# Tuning a minibinder against a VapC toxin

The surface covered by the binder combines nonpolar helical side chains, exposed loop backbone and scattered charges. It belongs to a VapC family toxin from a type II toxin-antitoxin system of Haliscomenobacter sp. Every structure and effect described here was predicted, and none was measured.

Target sequence: MSGRRLLLDSNIIIYVAKKQLDPGGFIQPEDELFISDISYMETLGYPFSDENEKRETTAILDVLFRFSIEESIVQKVVEIKQQRRIKLPDAIIAATAIVRNCAIVTRNVSDFQNFAGLVVINPM

Starting binder: EITYKVKETYRNGDRKVYKVFLQGDDNIIYYISIDENNHVRILKYPSGGSSPSFFTLEFDSYLKDLLEELDTDDEDKKILKKVLEKIAQ

Here is the predicted structure of the unmutated complex.
């Protein structure tokens, strides 16, 4: 019926834009594609040396639903940081995925492996 | 021969996104994003398991120019033109 809800981190998007990761290997037609504010900023902040790569990356970003860091996510970040030692960007990504019922797509599975109920996908 | 389905998937600020599923011999997805100035970007993405595929930025132009340049002899481009004309209304 509905597909998975996939929260993509910045490295995944950059690899896809550089043709280093085939999205057909992990994205199915019914999947919904999302990005957090923090990953969006990291992706746009990437120092592209190739204008075509930048154009393709921004085109990919344009089709992702962007989650703002709204109050429910802020509160979840606070809860996470009170319970465990974690870097703020990772806490924001985890909080976003939990609050928005998304699976995280990332190369860094170990950063997220100890969250109950949180699905983490490494497409590489 | 080719059937299609269109879903408005989300809004991203002032940008609308439409997902066009083409079902035929090969399954293809076009993601159409359009801003309030009618600047259109279309990413092509094969879906399903026939072979690996990438997002390809097929079009990056204003809607008016895109409607003039789409090749209606190409079946999937004919469908894209129909979808874009409905979006423009």
């Amino acid at each position: 019926m509905s597909g998975r809800r996939l929260l993509l981190d910045s490295n995944i998007i950059i690899y896809v834009a550089k043709k280093q990761l085939d999205p057909g290997g992990f994205i199915q037609p019914e999947d919904e594609l999302f990005i957090s504010d923090i990953s969006y900023m990291e992706t746009l902040g990437y120092p592209f040396s190739d204008e075509n790569e930048k154009r393709e990356t921004t085109a990919i970003l344009d089709v992702l639903f962007r989650f703002s860091i709204e109050e429910s996510i802020v509160q979840k970040v606070v809860e996470i940081k009170q319970q465990r030692r974690i870097k703020l960007p990772d806490a924001i990504i985890a909080a976003t995925a939990i609050v928005r019922n998304c699976a995280i797509v990332t190369r860094n599975v170990s950063d997220f492996q100890n969250f109950a109920g949180l699905v983490v996908i490494n497409p590489m | 021969e080719i059937t299609y389905k269109v879903k408005e998937t989300y809004r991203n600020g002032d940008r609308k996104v439409y997902k066009v599923f083409l079902q035929g011999d090969d399954n293809i997805i076009y993601y159409i994003s359009i801003d309030e100035n009618n600047h259109v970007r279309i990413l092509k993405y094969p879906s399903g398991g026939s072979s690996p595929s990438f997002f390809t930025l097929e079009f990056d132009s204003y809607l008016k120019d895109l409607l003039e340049e789409l090749d209606t002899d190409d079946e999937d481009k004919k469908i894209l033109k129909k979808v874009l004309e409905k979006i423009a209304q």

The 89-residue minibinder met this surface with a β-sheet and a loop. Each variant was compared with the baseline, the best design up to that point. All substitutions were in the binder.

## 1. p.Arg11Ala

Arg11, in the first strand, only grazed target Phe65. With alanine, predicted binding was greatly reduced. Ala11 still grazed Phe65, and binder Ser33 gained a hydrogen bond, but Tyr10 left target Leu64 and the binder loop lost backbone hydrogen bonds to target Lys19 and Asp22. The damage therefore seemed indirect.

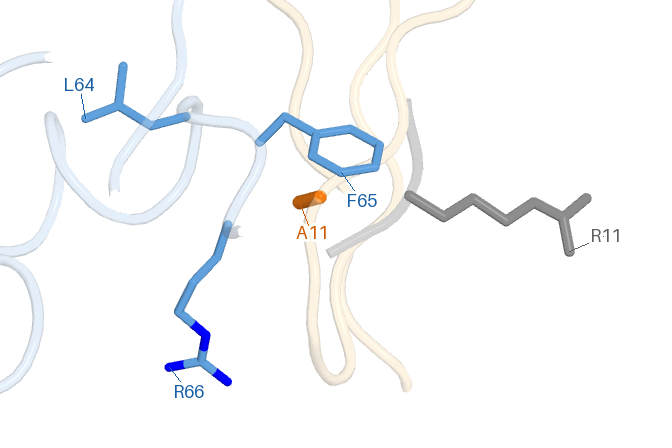
p.Arg11Ala beside target Leu64, Phe65 and Arg66, with the old side chain gray, the new one orange and target residues blue. These views use one predicted model apiece and draw its polar contacts as dashes; the text follows the consensus of the predictions, so the two can differ.

## 2. p.Gly48Asp

Gly48, in the loop, had no lasting contact with the target. The aspartate variant was far inferior by the score and could not be placed reliably. Glycine permits backbone angles that other residues resist, so the loop's shape may have depended on it.

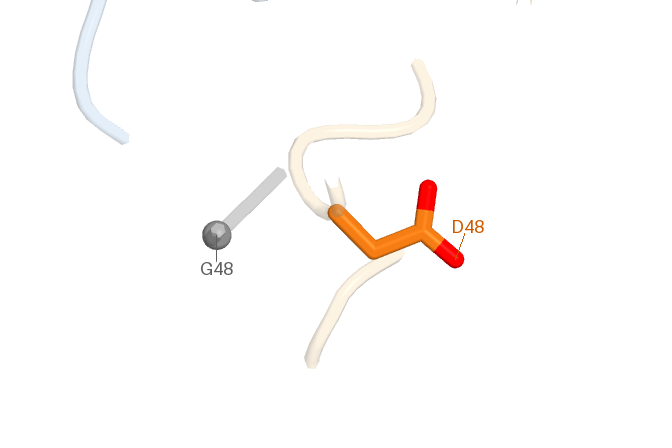
p.Gly48Asp, with no target residue near enough to be drawn.

## 3. p.Tyr10Trp and p.Leu43Phe

Tyr10 lay against target Val63, Leu64 and Phe65 and hydrogen-bonded to the Val63 backbone. Leu43, in the fourth strand, covered target Ala59, Ile60 and Val63. The modelled interface deteriorated sharply. Trp10 lost the hydrogen bond and Leu64, Phe43 lost Val63, and binder Phe55 also gave up contacts. Either larger ring may have been too bulky.

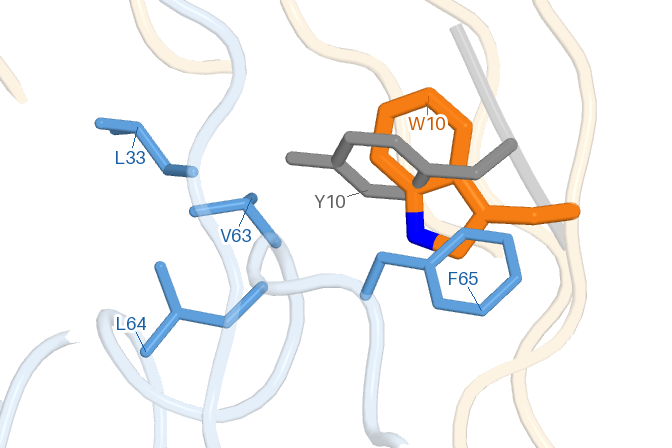
p.Tyr10Trp with target Leu33, Val63, Leu64 and Phe65.

## 4. p.Phe54Met

The loop residue Phe54 rested on target Lys19, Asp22 and Pro23. Methionine was expected to hurt binding. It kept Lys19 and Asp22 but lost Pro23, perhaps because a flexible chain covers proline less well than a flat ring does.

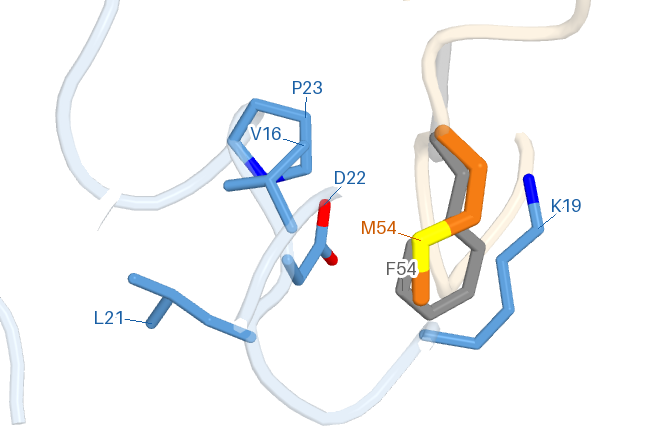
p.Phe54Met near target Lys19, Asp22 and Pro23.

## 5. p.Phe55Val

Phe55, also in the loop, touched target Val16, Pro23, Ile27 and Ile60, while its backbone hydrogen-bonded to target Lys19. Predicted binding was reduced with valine. The backbone bond survived, but both isoleucine contacts disappeared, and binder Pro52 left target Asp22. Valine was probably too short to fill this hydrophobic patch.

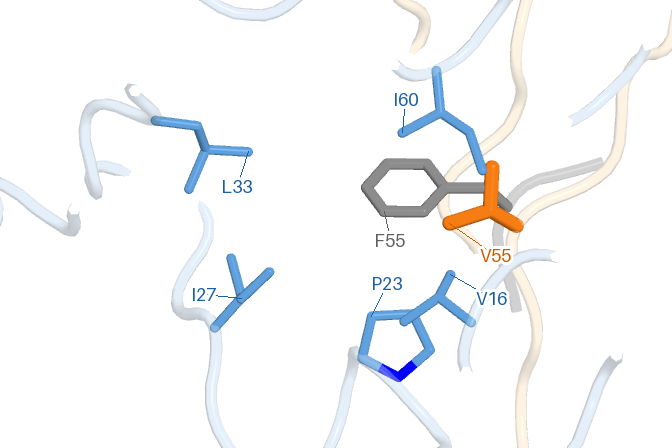
p.Phe55Val among target Val16, Pro23, Ile27 and Ile60.

## 6. p.Arg15Glu and p.Phe55Met

Arg15, in the second strand, formed a salt bridge with target Asp62, and Phe55 occupied the hydrophobic patch. The pair scored far below the baseline, with no dependable binding geometry. Charge repulsion at Asp62, loss of the ring, or both could have been responsible.

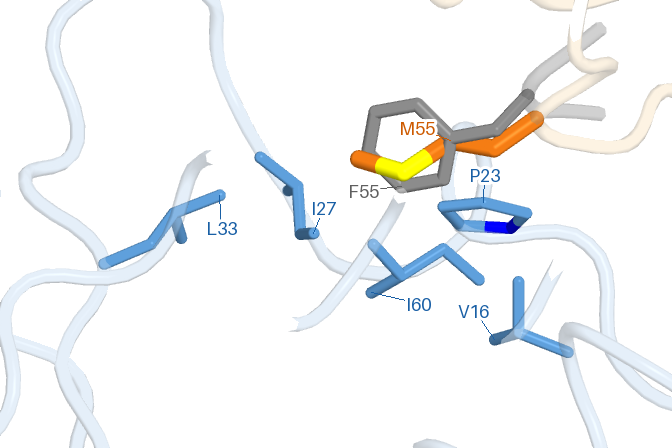
p.Phe55Met with target Val16, Pro23, Ile27 and Ile60.

## 7. p.Tyr45Val and p.Phe54Tyr

Tyr45, in the fourth strand, hydrogen-bonded to the backbone of target Pro23, Gly24 and Ile27 and leaned on Pro23 and Ile27. Phe54 covered target Lys19, Asp22 and Pro23. A large loss of predicted binding followed. Val45 merely brushed Pro23 and Gly24, and Tyr54 barely reached Lys19. Valine lacks tyrosine's reach and hydroxyl, which may explain part of the loss.

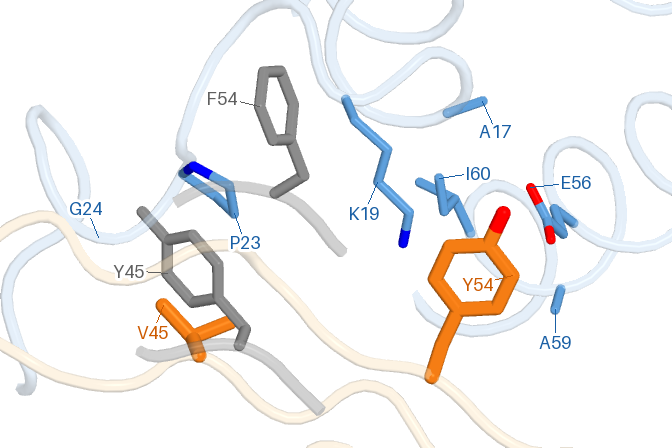
p.Phe54Tyr and p.Tyr45Val near target Lys19, Pro23 and Gly24, with the old binder laid onto the new pose.

## 8. p.Tyr10Phe and p.Tyr31Ser

Both tyrosines touched target Val63, Tyr31 from the third strand and Tyr10 with an added backbone hydrogen bond. The modelled interface deteriorated badly. Phe10 kept its packing but lacked that bond, and Ser31 still touched Val63. Binder Ser33 gained a bond to target Asp62, but binder Lys19 and Ile29 lost their hold around target Pro29. Either substitution could have unsettled the sheet's fit.

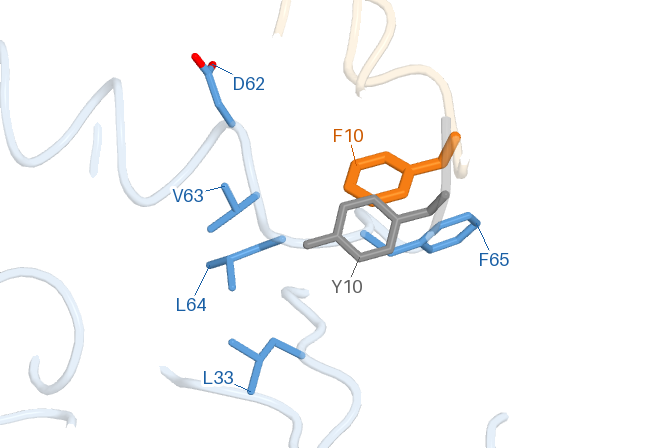
p.Tyr10Phe beside target Asp62, Val63, Leu64 and Phe65.

## 9. p.Arg41Lys

Arg41, in the fourth strand, hydrogen-bonded to target Thr58, touched Ala59 and formed a salt bridge with Asp62. Lysine improved predicted binding, and this variant became the baseline. Lys41 kept Ala59 and the salt bridge but dropped the Thr58 bond. The contacts did not explain the gain, though a slimmer cation may have fitted more easily.

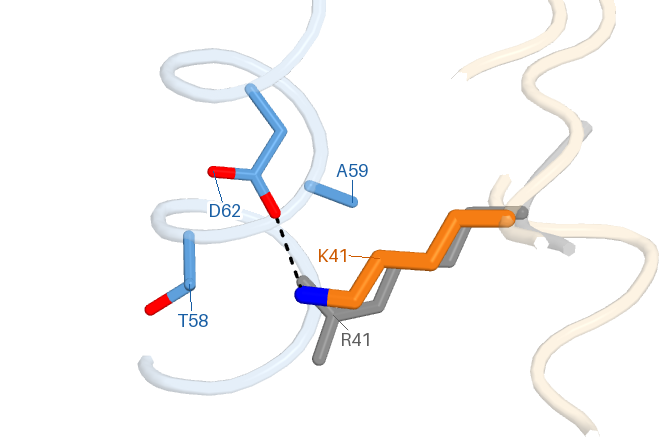
p.Arg41Lys facing target Thr58, Ala59 and Asp62.

## 10. p.Val17Ala and p.Ser53Pro

Val17, in the second strand, sat against target Val63, and the backbone of Ser53 hydrogen-bonded to target Asp22. The variant was superior by the score, so both substitutions joined Lys41 in the baseline.

Ala17 only skimmed target Asp62 and Val63, while Pro53 rested on Asp22. Binder Tyr45 gained a hydrogen bond to Asp22 and lost its bond to target Ile27, and binder Arg15 and Phe54 shed some packing. Proline may have stiffened the loop in a useful shape, but neither substitution was tested alone.

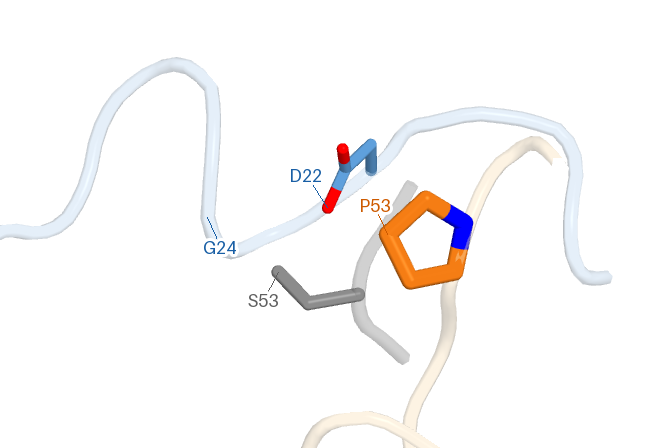
p.Ser53Pro next to target Asp22 and Gly24.

## 11. p.Lys7Asp and p.Asn12Trp

In the first strand, Lys7 lightly touched target Glu30, while Asn12 by then had no steady partner. Together the substitutions were expected to hurt considerably. Asp7 put a negative charge near Glu30, a plausible source of repulsion, and Trp12 scarcely reached target Ser68. Added contacts from binder Phe54 to target Leu21 and Asp22 did not compensate.

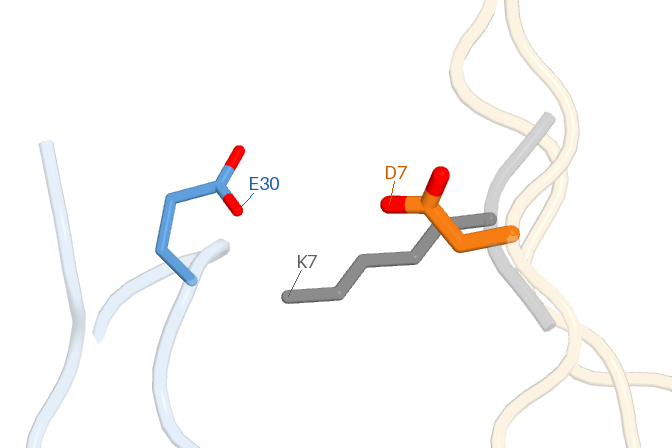
p.Lys7Asp near target Glu30.

## 12. p.Lys41Glu

Lys41 touched target Ala59 and paired with Asp62. Glutamate reduced predicted binding severely. Glu41 still touched Ala59, but the binder shifted, and its Tyr10 lost contacts with target Asp62, Val63 and Leu64. Replacing a salt bridge with like charges probably drove that movement.

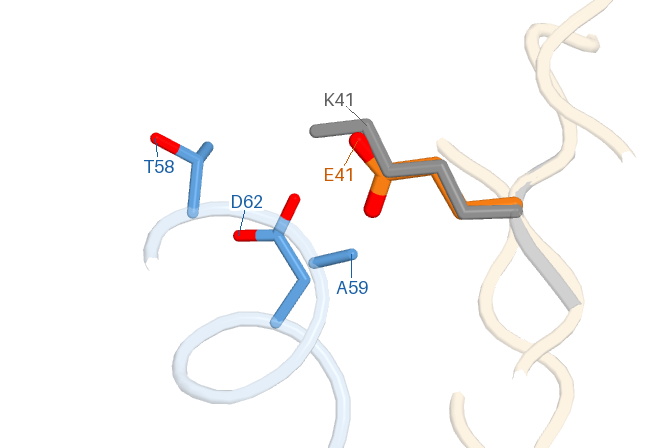
p.Lys41Glu with target Thr58, Ala59 and Asp62.

## 13. p.Lys19Glu and p.Phe55Gln

Binder Lys19, in the second strand, hydrogen-bonded to the backbone of target Pro29 and Asp31. Phe55 now covered target Val16, Pro23 and Ile60. The result was far inferior by the score, and its placement was uncertain. Glutamate cannot donate hydrogen bonds to backbone carbonyls, and glutamine is a polar match for a nonpolar patch, so both may have contributed.

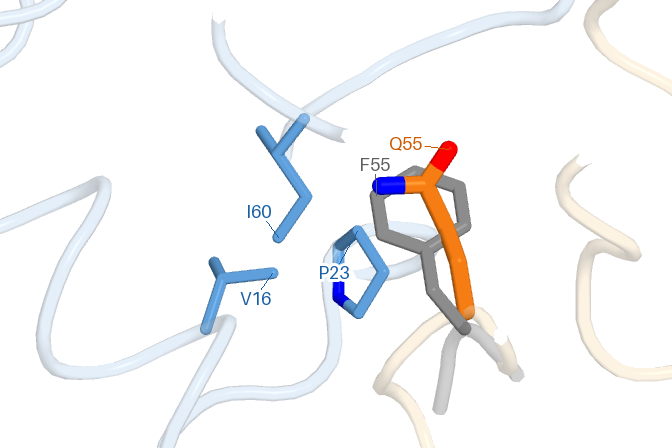
p.Phe55Gln by target Val16, Pro23 and Ile60, with the variant laid onto the earlier design's pose.

## 14. p.Tyr31Phe

Tyr31 lay against target Val63. Removing its hydroxyl made the modelled interface much worse. Phe31 touched the same residue, so the contacts offered no explanation.

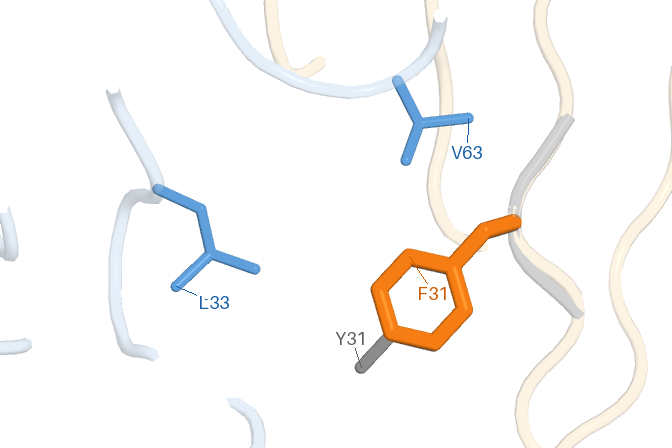
p.Tyr31Phe beside target Leu33 and Val63.

## 15. p.Phe55Val and p.Leu57Asn

Phe55 filled the hydrophobic patch, and Leu57, in the fifth strand, rested on target Arg55 and Ala59. Predicted binding fell steeply, and no convincing arrangement of the complex emerged. Valine alone had been unfavorable on an earlier baseline, and a polar residue at 57 probably removed further nonpolar support.

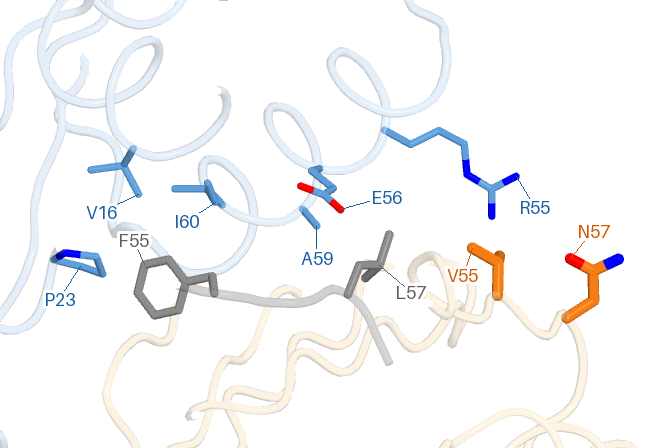
p.Phe55Val and p.Leu57Asn near target Val16, Pro23, Arg55, Ala59 and Ile60, with the variant laid onto the earlier design's pose.

## 16. p.Asn12Val and p.Lys41Gln

Asn12 lacked a stable contact, whereas Lys41 touched target Ala59 and bridged to Asp62. The modelled interface deteriorated greatly. Val12 picked up target Phe65, while Gln41 retained Ala59 without the salt bridge. Losing the charge was a likely cause, consistent with the other variants at 41, although valine's part remained unresolved.

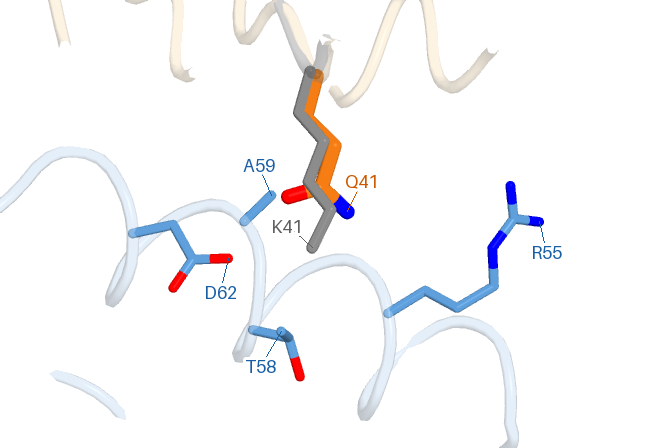
p.Lys41Gln with target Arg55, Thr58, Ala59 and Asp62.

## The resulting design

Variant 10, carrying p.Val17Ala, p.Arg41Lys and p.Ser53Pro, was the best overall. Its interface was confidently modelled, and its predicted binding was greatly improved over the start.

Final binder: EITYKVKETYRNGDRKAYKVFLQGDDNIIYYISIDENNHVKILKYPSGGSSPPFFTLEFDSYLKDLLEELDTDDEDKKILKKVLEKIAQ

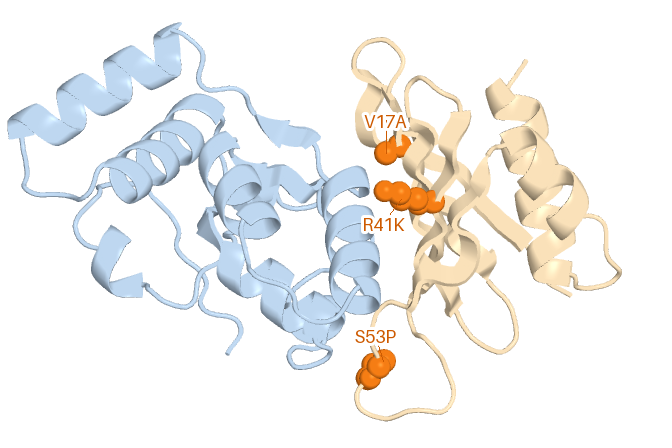
The final complex, with the target pale blue, the binder pale orange and side chains that differ from the start as orange spheres.

## What the predictions favored on this target

The predictions favored positive charge facing target Asp62, supplied by binder Arg15 and Lys41, with lysine preferred to arginine at 41. Binder Lys5 and Asp60 formed further salt bridges with target Glu30 and Arg55, though neither was varied.

The target's nonpolar surface was best covered by binder Phe55 over Val16, Pro23 and Ile60, and by leucines at 43 and 57 around Ala59. Phenylalanine was preferred to methionine at binder position 54, and tyrosine to phenylalanine at 31. Binder Tyr10, Lys19 and Tyr45 supplied hydrogen bonds to exposed target backbone, although they were only changed in pairs with other residues. Ala17 and Pro53 were favored as a combination.

The predictions argued against acidic side chains near target Asp62 or Glu30, smaller or polar replacements for binder Phe55, and enlarging positions 10 and 43 together. They also favored keeping binder Arg11 and Gly48, which mattered despite having little or no contact with the target.